The target is a DUF7669 domain-containing protein from Actinomycetes, or possibly one domain of it.

Target sequence: MTARDDILAAANRLANRSSDRTFTLAEVITDVRRSGRRYAESTIRTHVTSRMCANAPNHHAVTYDDLYSLGDGRYRLNRES

Starting nanobody, numbered sequentially along its chain: QVQLVESGGGLVQAGGSLRLSCTASGYISSFNSLAWYRQAPGKERELVAAIMRRGNTLYADSVKGRFTISRDNTKNTVSLQMDSLKPEDTAVYYCNAIRADSETDDIRRFWGQGTQVTVSS

A model of the two together, with the target as the first chain:
């Protein structure tokens, strides 16, 4: 189990509860915490906003294409990259 | 100061094709992503397709296999080829661009004014 795996699980739960299938960083942090995982908030933030975000800012270390930023603080799952 | 101008919308019979185009006033290679959204009457605006600066793409499940997003950096355009159109594809289509300031991480969102696509049965 990695932070990425736990964040993806959280993102899926949040997307399934949202009518537009979007979520915020704050919602991800809360959901991961409820699952009993104790990542630093900064670890979750870096994963959501950079490492896992396909359209993250240019100087961010993008490793995975898991998420897409809508540009207003909301994200969605990028199920097909 | 970025302006996005859509074209290519119109009326088409089901099973037909349309190609939407969006021209930007700046270099499109500078955007972190370019996308097409659509909004049908009474529905929320939804992401249809996106292309990232690195070239990877994203499609909504409802259009996968029928729509193709592409960009031409020399013409400063992003396009959406829409094939096998269905009446449920009827909507106003909006071009969208996201740019993050490399020094401040400020995120700027830019929207076109939209182009109507109507698919008759």
């Amino acid at each position: 189990m990695t932070a990425r795996d736990d964040i993806l699980a959280a993102a899926n739960r949040l997307a399934n509860r949202s009518s537009d299938r979007t979520f915020t960083l704050a919602e991800v942090i809360t959901d991961v915490r409820r699952s009993g995982r104790r990542y630093a908030e900064s670890t979750i933030r870096t994963h959501v906003t950079s490492r896992m975000c396909a359209n993250a800012p240019n100087h961010h270390a993008v490793t995975y294409d898991d998420l897409y930023s809508l540009g207003d603080g909301r994200y969605r799952l990028n199920r097909e990259s | 100061q970025v302006q996005l101008v859509e074209s290519g919308g119109g009326l088409v019979q089901a099973g037909g094709s349309l190609r939407l185009s969006c021209t930007a006033s700046g270099y499109i290679s500078s955007f972190n992503s370019l996308a097409w959204y659509r909004q049908a009457p009474g529905k929320e605006r939804e992401l249809v397709a996106a292309i990232m600066r690195r070239g990877n793409t994203l499609y909504a499940d409802s259009v996968k296999g029928r729509f193709t997003i592409s960009r031409d950096n020399t013409k400063n355009t992003v396009s959406l080829q829409m094939d096998s159109l269905k009446p449920e594809d009827t909507a106003v289509y909006y071009c969208n661009a996201i740019r993050a300031d490399s020094e401040t991480d400020d995120i700027r969102r830019f929207w076109g004014q939209g182009t109507q696509v109507t698919v008759s049965s």

All structures and binding outcomes described here are computational predictions, and none has been measured.

The first mutant carries Leu58Tyr in the binder's CDR2, where leucine rests against target Tyr68 and Asn78. Its predicted binding is diminished relative to the parent, the best design at the time of each comparison. No reliable pose emerges, so crowding by the larger ring is only a conjecture.

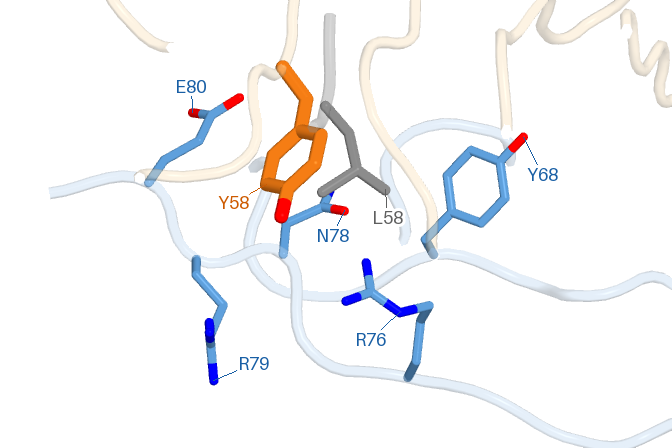
Leu58Tyr near target Tyr68, Arg76 and Asn78, with the old side chain gray, the new one orange and target residues blue. Throughout, dashed lines are the polar contacts of just the one model drawn; only those that persist from model to model count as bonds in the text.

In CDR3, binder Arg109 lies against the target's Gly71–Asp72 loop and forms a salt bridge with Asp72. Where Arg109Phe is made, predicted affinity slips. The complex cannot be modelled with confidence, but phenylalanine has no charge to offer the aspartate, which may account for the loss.

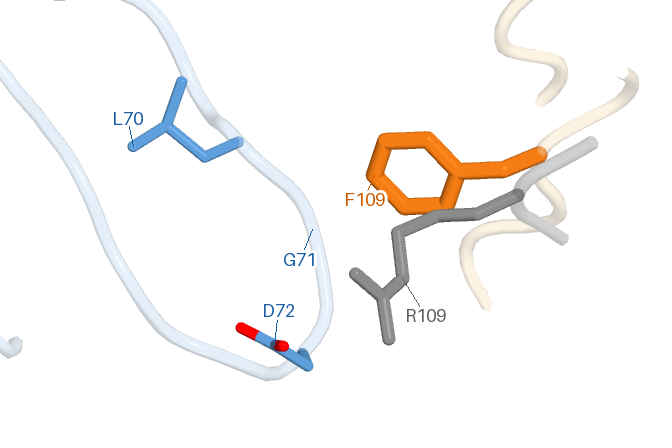
Arg109Phe beside target Leu70, Gly71 and Asp72.

Arg109His puts a polar ring in place of the same salt-bridging arginine. Here the mutation lowers predicted binding, again without a dependable pose. Histidine is shorter and mostly uncharged at neutral pH, so it is probably a poor partner for target Asp72.

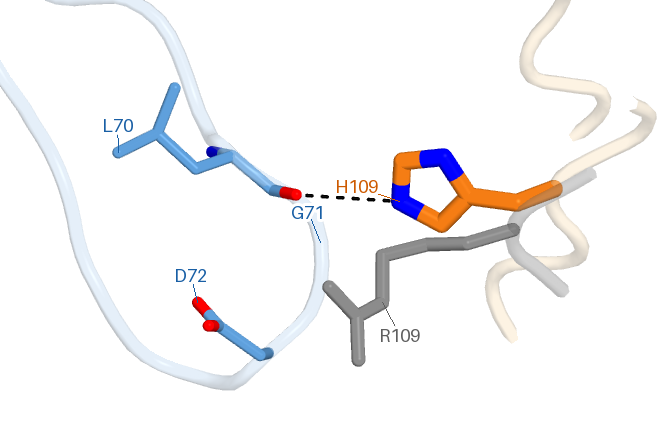
Arg109His beside target Leu70, Gly71 and Asp72.

Met52Thr shortens a CDR2 side chain that touches target Ala54, Asn55 and Tyr68. The mutation is predicted to favor complex formation, and this mutant becomes the parent. Threonine keeps all three contacts, while binder Asn56 now packs against target Asp65 and binder Leu47 loses touch with Tyr68. The compact side chain may let the loop settle differently, although the contacts give no clear explanation.

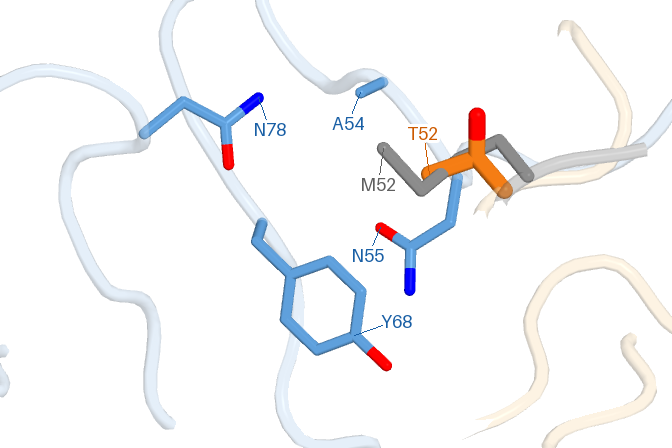
Met52Thr among target Ala54, Asn55, Tyr68 and Asn78.

The binder is next altered by Arg53Ile, at a CDR2 residue that packs against and hydrogen-bonds to target Asn58. Its modelled grip stays about as it was, and the parent is retained. Isoleucine only grazes Asn58, while binder Asn56 gains contact with target Ala54. The arginine's hydrogen bond appears to contribute little, or its loss is offset.

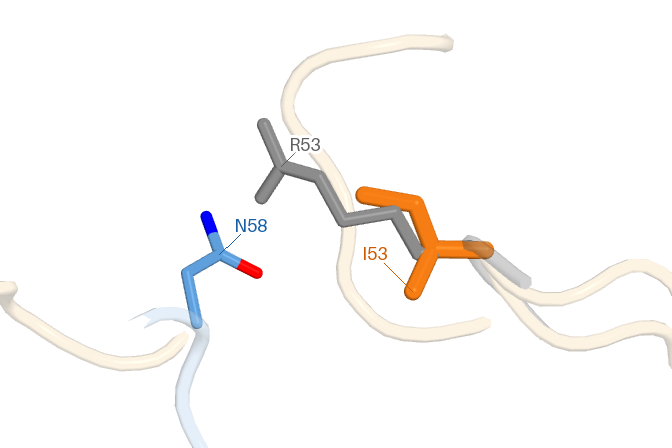
Arg53Ile next to target Asn58.

Ala100Ile enlarges a CDR3 residue that sits against target Pro57. It leaves the predicted hold on the target looser than the parent's. Isoleucine still meets Pro57 and binder Leu47 regains Tyr68, but binder Glu44 now approaches the like-charged target Asp20. The extra bulk may shift the nanobody into a less favorable orientation.

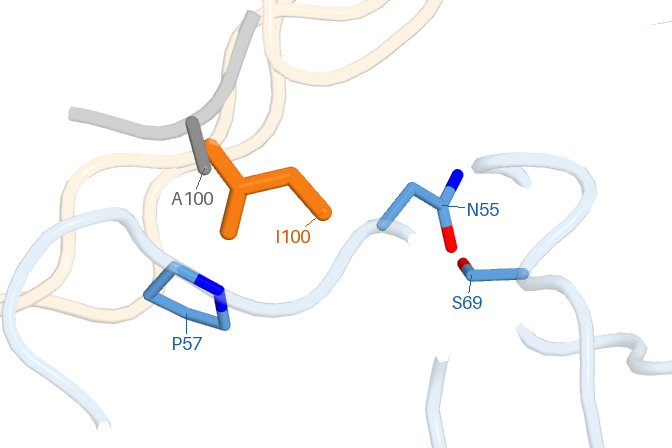
Ala100Ile near target Asn55, Pro57 and Ser69.

Another mutant combines Leu34Tyr, Ala35Pro and Arg109Gly. In the parent's CDR1, Leu34 has no steady target contact and Ala35 brushes target Tyr68, while Arg109 in CDR3 pairs with target Asp72. Predicted binding is greatly diminished, and no trustworthy pose is found. Proline could distort the binder's backbone and glycine forfeits the salt bridge, but the three effects cannot be separated here.

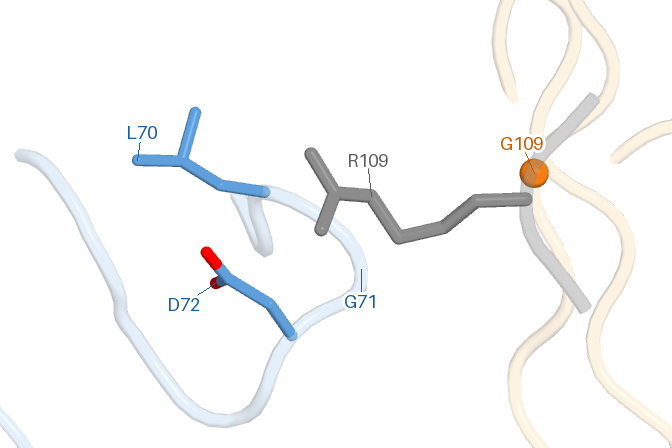
Arg109Gly beside target Leu70, Gly71 and Asp72.

Where Leu34Tyr is made alone, at that position without steady target contact, predicted affinity is preserved and the parent stands. The tyrosine scarcely reaches target Tyr68, and binder Arg53 stops packing against target Asn58. The preceding loss therefore probably arises from Ala35Pro, Arg109Gly or the combination of mutations.

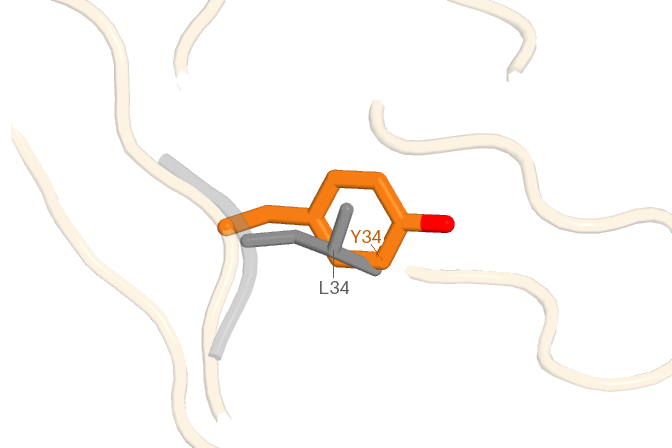
Leu34Tyr, with no target residue close enough to be drawn.

Ser33Asp, Asn56Arg and Asp105Gly together alter all three binding loops. In the parent, Ser33 hydrogen-bonds to target Asn55 and Tyr68, Asn56 rests on target Asp65, and Asp105 hydrogen-bonds to target His59. Here the mutations lower predicted binding sharply, leaving no reliable pose. Arginine might seem a natural partner for Asp65, but its bulk, or a partly buried charge at position 33, could be costly; no single cause is established.

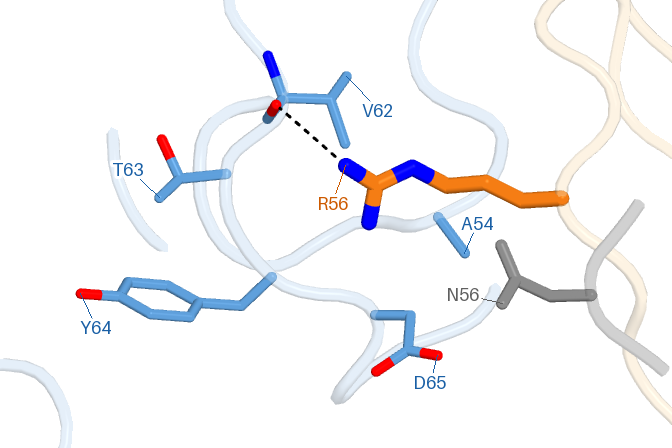
Asn56Arg near target Ala54, Val62, Tyr64 and Asp65.

Asn56His changes only the CDR2 residue lying against target Asp65. It is predicted to leave complex formation essentially unaffected and is not carried forward. Histidine packs against and hydrogen-bonds to both Asp65 and Asn78 of the target, and binder Leu47 recovers Tyr68. The added bonds may merely repay the cost of stripping water from these polar groups.

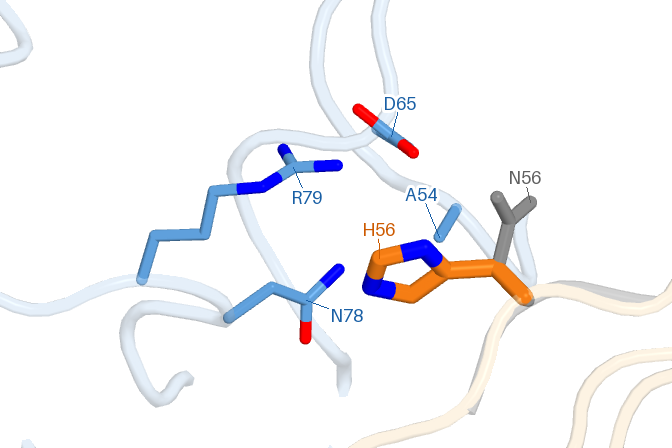
Asn56His near target Ala54, Asp65 and Asn78.

The same Asp65 contact is altered by Asn56Thr. The binder's modelled grip is thereby tightened, and this mutant becomes the parent. Threonine hydrogen-bonds to target Asp65 and packs against both it and Ala54. A short, branched side chain bearing a hydroxyl and a methyl group plausibly suits this pairing of acidic and nonpolar neighbors.

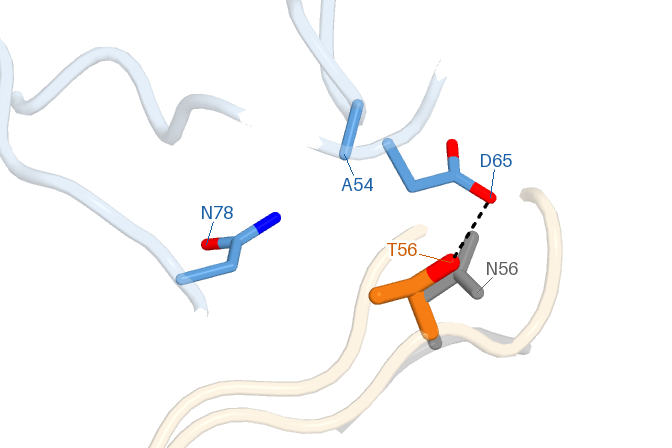
Asn56Thr near target Ala54, Asp65 and Asn78.

Ile107Trp replaces a CDR3 residue that packs only against target Gly71. It leaves the predicted hold tighter than the parent's and is carried forward. Tryptophan spans target Pro57, Ser69 and Gly71. These small residues probably leave room for the broad indole ring to cover surface that isoleucine cannot reach.

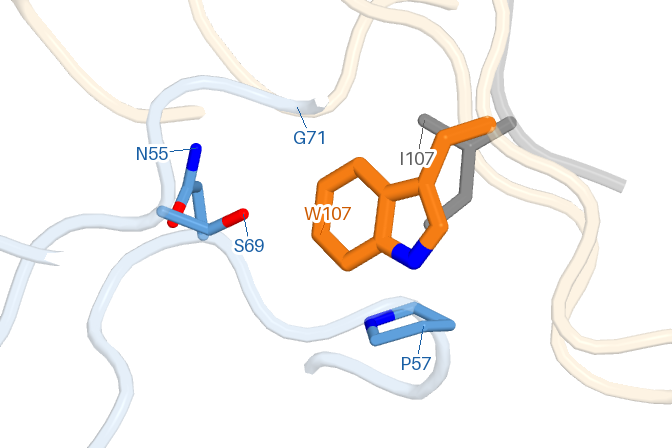
Ile107Trp among target Asn55, Pro57, Ser69 and Gly71.

The Ser33Gly mutant lacks the CDR1 side chain that packs against and hydrogen-bonds to target Asn55 and Tyr68. Predicted binding is preserved, and the parent is kept. Glycine hardly touches either residue, and binder Leu47 and Arg53 lose contact with target Tyr68 and His59, respectively. However, binder Trp107 now reaches Asn55, and binder Asn32 trades a hydrogen bond to the backbone of target Pro57 for one to that of Asn55, which may compensate.

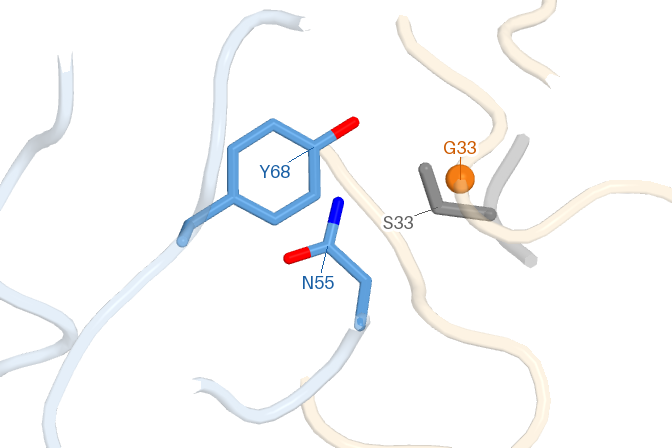
Ser33Gly near target Asn55 and Tyr68.

Leu58Tyr returns in the present parent, whose leucine contacts target Tyr68, Arg76 and Asn78. With this mutation, predicted affinity falls steeply. Tyrosine keeps only Asn78, and binder Thr56 loses target Ala54. The long, rigid ring apparently cannot occupy leucine's place, consistent with the earlier result at this position.

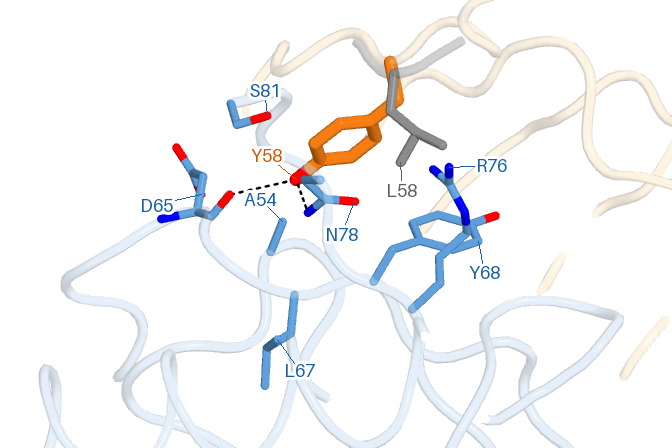
Leu58Tyr near target Tyr68, Arg76 and Asn78.

Thr52Leu introduces a larger, nonpolar side chain where threonine meets target Ala54, Asn55 and Tyr68. Here the mutation lowers predicted binding markedly. Leucine loses Asn55 and binder Thr56 loses Ala54, although binder Asn32 gains a hydrogen bond to the Asn55 backbone. Since the longer methionine made all three contacts, leucine's forked shape is a likelier obstacle than its size.

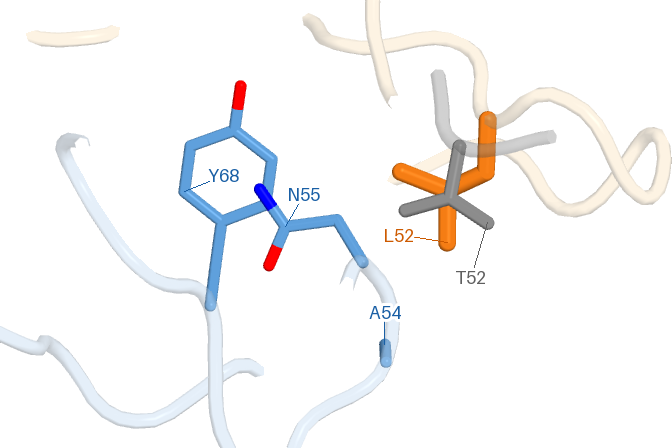
Thr52Leu among target Ala54, Asn55 and Tyr68.

Ser33Thr, Thr56Ser and Ser102Asn form a conservative set. In the parent, Ser33 engages target Asn55 and Tyr68, Thr56 engages Ala54 and Asp65, and Ser102 in CDR3 lies against Pro57 and Asn58. The set is predicted to disfavor complex formation strongly. Thr33 keeps only a hydrogen bond to Asn55, Ser56 bonds to Tyr68 instead of Asp65, and Asn102 moves to target His59. Binder Ala50 also loses Tyr68, suggesting a broad rearrangement that cannot be assigned to one mutation.

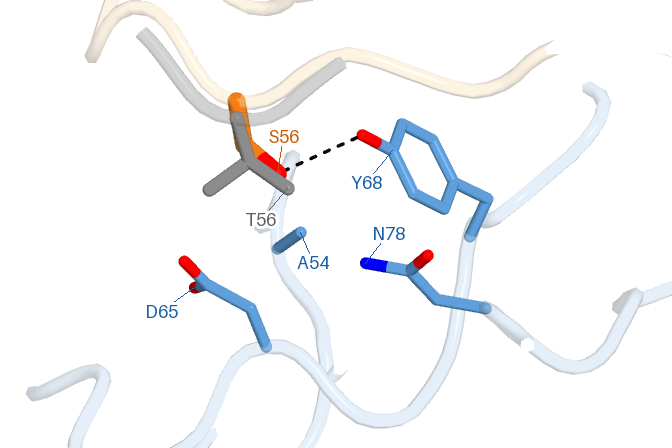
Thr56Ser near target Ala54, Asp65, Tyr68 and Asn78.

The binder is altered by Arg109Tyr, again at the arginine paired with target Asp72. Its modelled grip is thereby loosened considerably. Tyrosine packs against target Gly71 and hydrogen-bonds to the backbone of Gly71 and Asp72, but the salt bridge is gone. As with phenylalanine and histidine, a ring seems a poor substitute for a long, positively charged side chain.

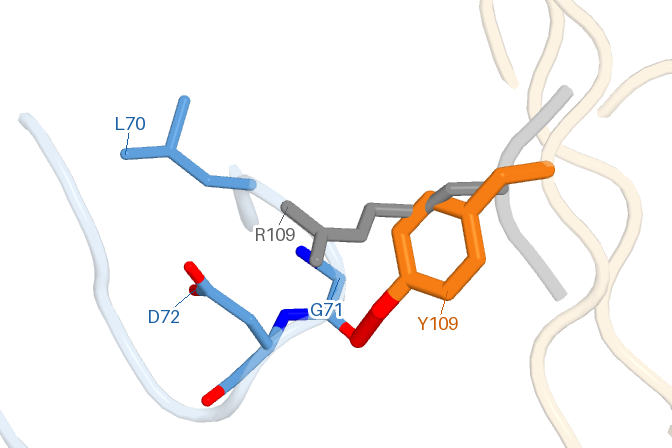
Arg109Tyr beside target Leu70, Gly71 and Asp72.

Ser33Gly, Thr52Met and Asp105Gly are made together. In the parent, Ser33 bonds to target Asn55 and Tyr68, Thr52 touches those two and Ala54, and Asp105 only skims target Pro57. The mutations leave the predicted hold tighter, and all three are kept. Met52 adds target Asn78 to threonine's contacts, both glycines barely meet the target, and binder Asn32 and Trp107 engage Asn55 as they did with Ser33Gly alone. Binder Thr56 loses Ala54. Because Ser33Gly alone was neutral and threonine earlier outperformed methionine, the gain may depend on the combination and its altered surroundings.

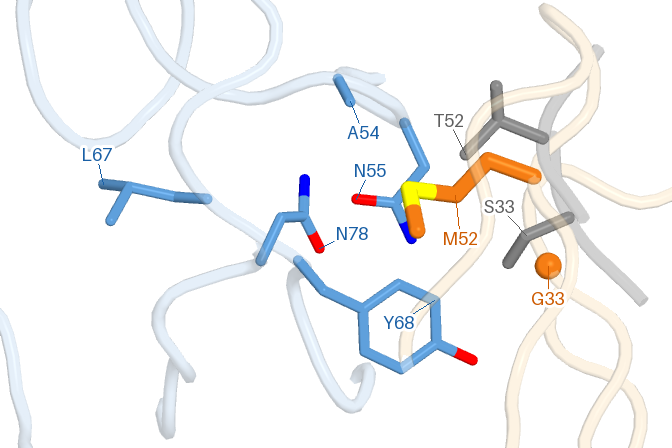
Thr52Met and Ser33Gly near target Ala54, Asn55, Tyr68 and Asn78.

This mutant is the best design overall and is predicted to bind far better than the starting nanobody. It differs from the start by Ser33Gly, Asn56Thr, Asp105Gly and Ile107Trp, with position 52 restored to methionine.

Final sequence: QVQLVESGGGLVQAGGSLRLSCTASGYISSFNGLAWYRQAPGKERELVAAIMRRGTTLYADSVKGRFTISRDNTKNTVSLQMDSLKPEDTAVYYCNAIRADSETGDWRRFWGQGTQVTVSS

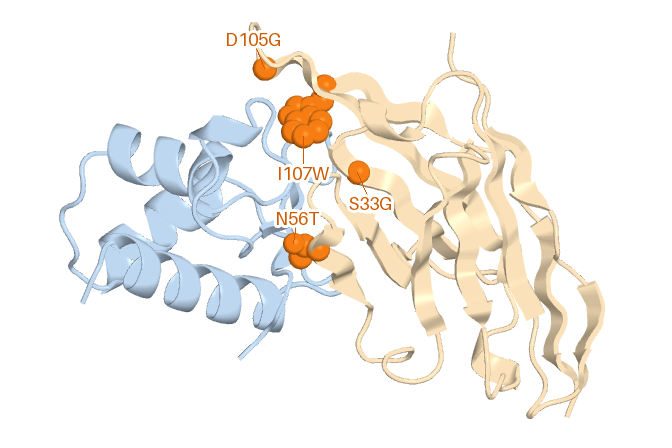
The final complex, with the target pale blue, the binder pale orange and side chains that differ from the start shown as orange spheres.

The predictions favor a binder that covers the target's Ala54–Pro57 loop, the strand around Tyr68 and the Leu70–Asp72 loop with closely fitted side chains. In CDR2, they favor leucine at 58 against target Tyr68, Arg76 and Asn78, threonine at 56 to hydrogen-bond with Asp65, and methionine or threonine at 52, depending on context. In CDR3, they favor tryptophan at 107 across target Asn55, Pro57, Ser69 and Gly71, a small residue at 100, and arginine at 109 beside Asp72, although the final model shows packing there without the earlier salt bridge. Binder Asn32, which bonds to the target backbone, and Arg54, which pairs with Asp65, also support the modelled interface but are untested by mutation.

Binder positions 33, 34 and 53 each tolerate the one substitution tried alone. The predictions disfavor tyrosine at 58, leucine at 52, isoleucine at 100 and aromatic rings at 109. Added bulk appears useful only where the target leaves room for it, and new hydrogen bonds alone do not ensure stronger predicted binding.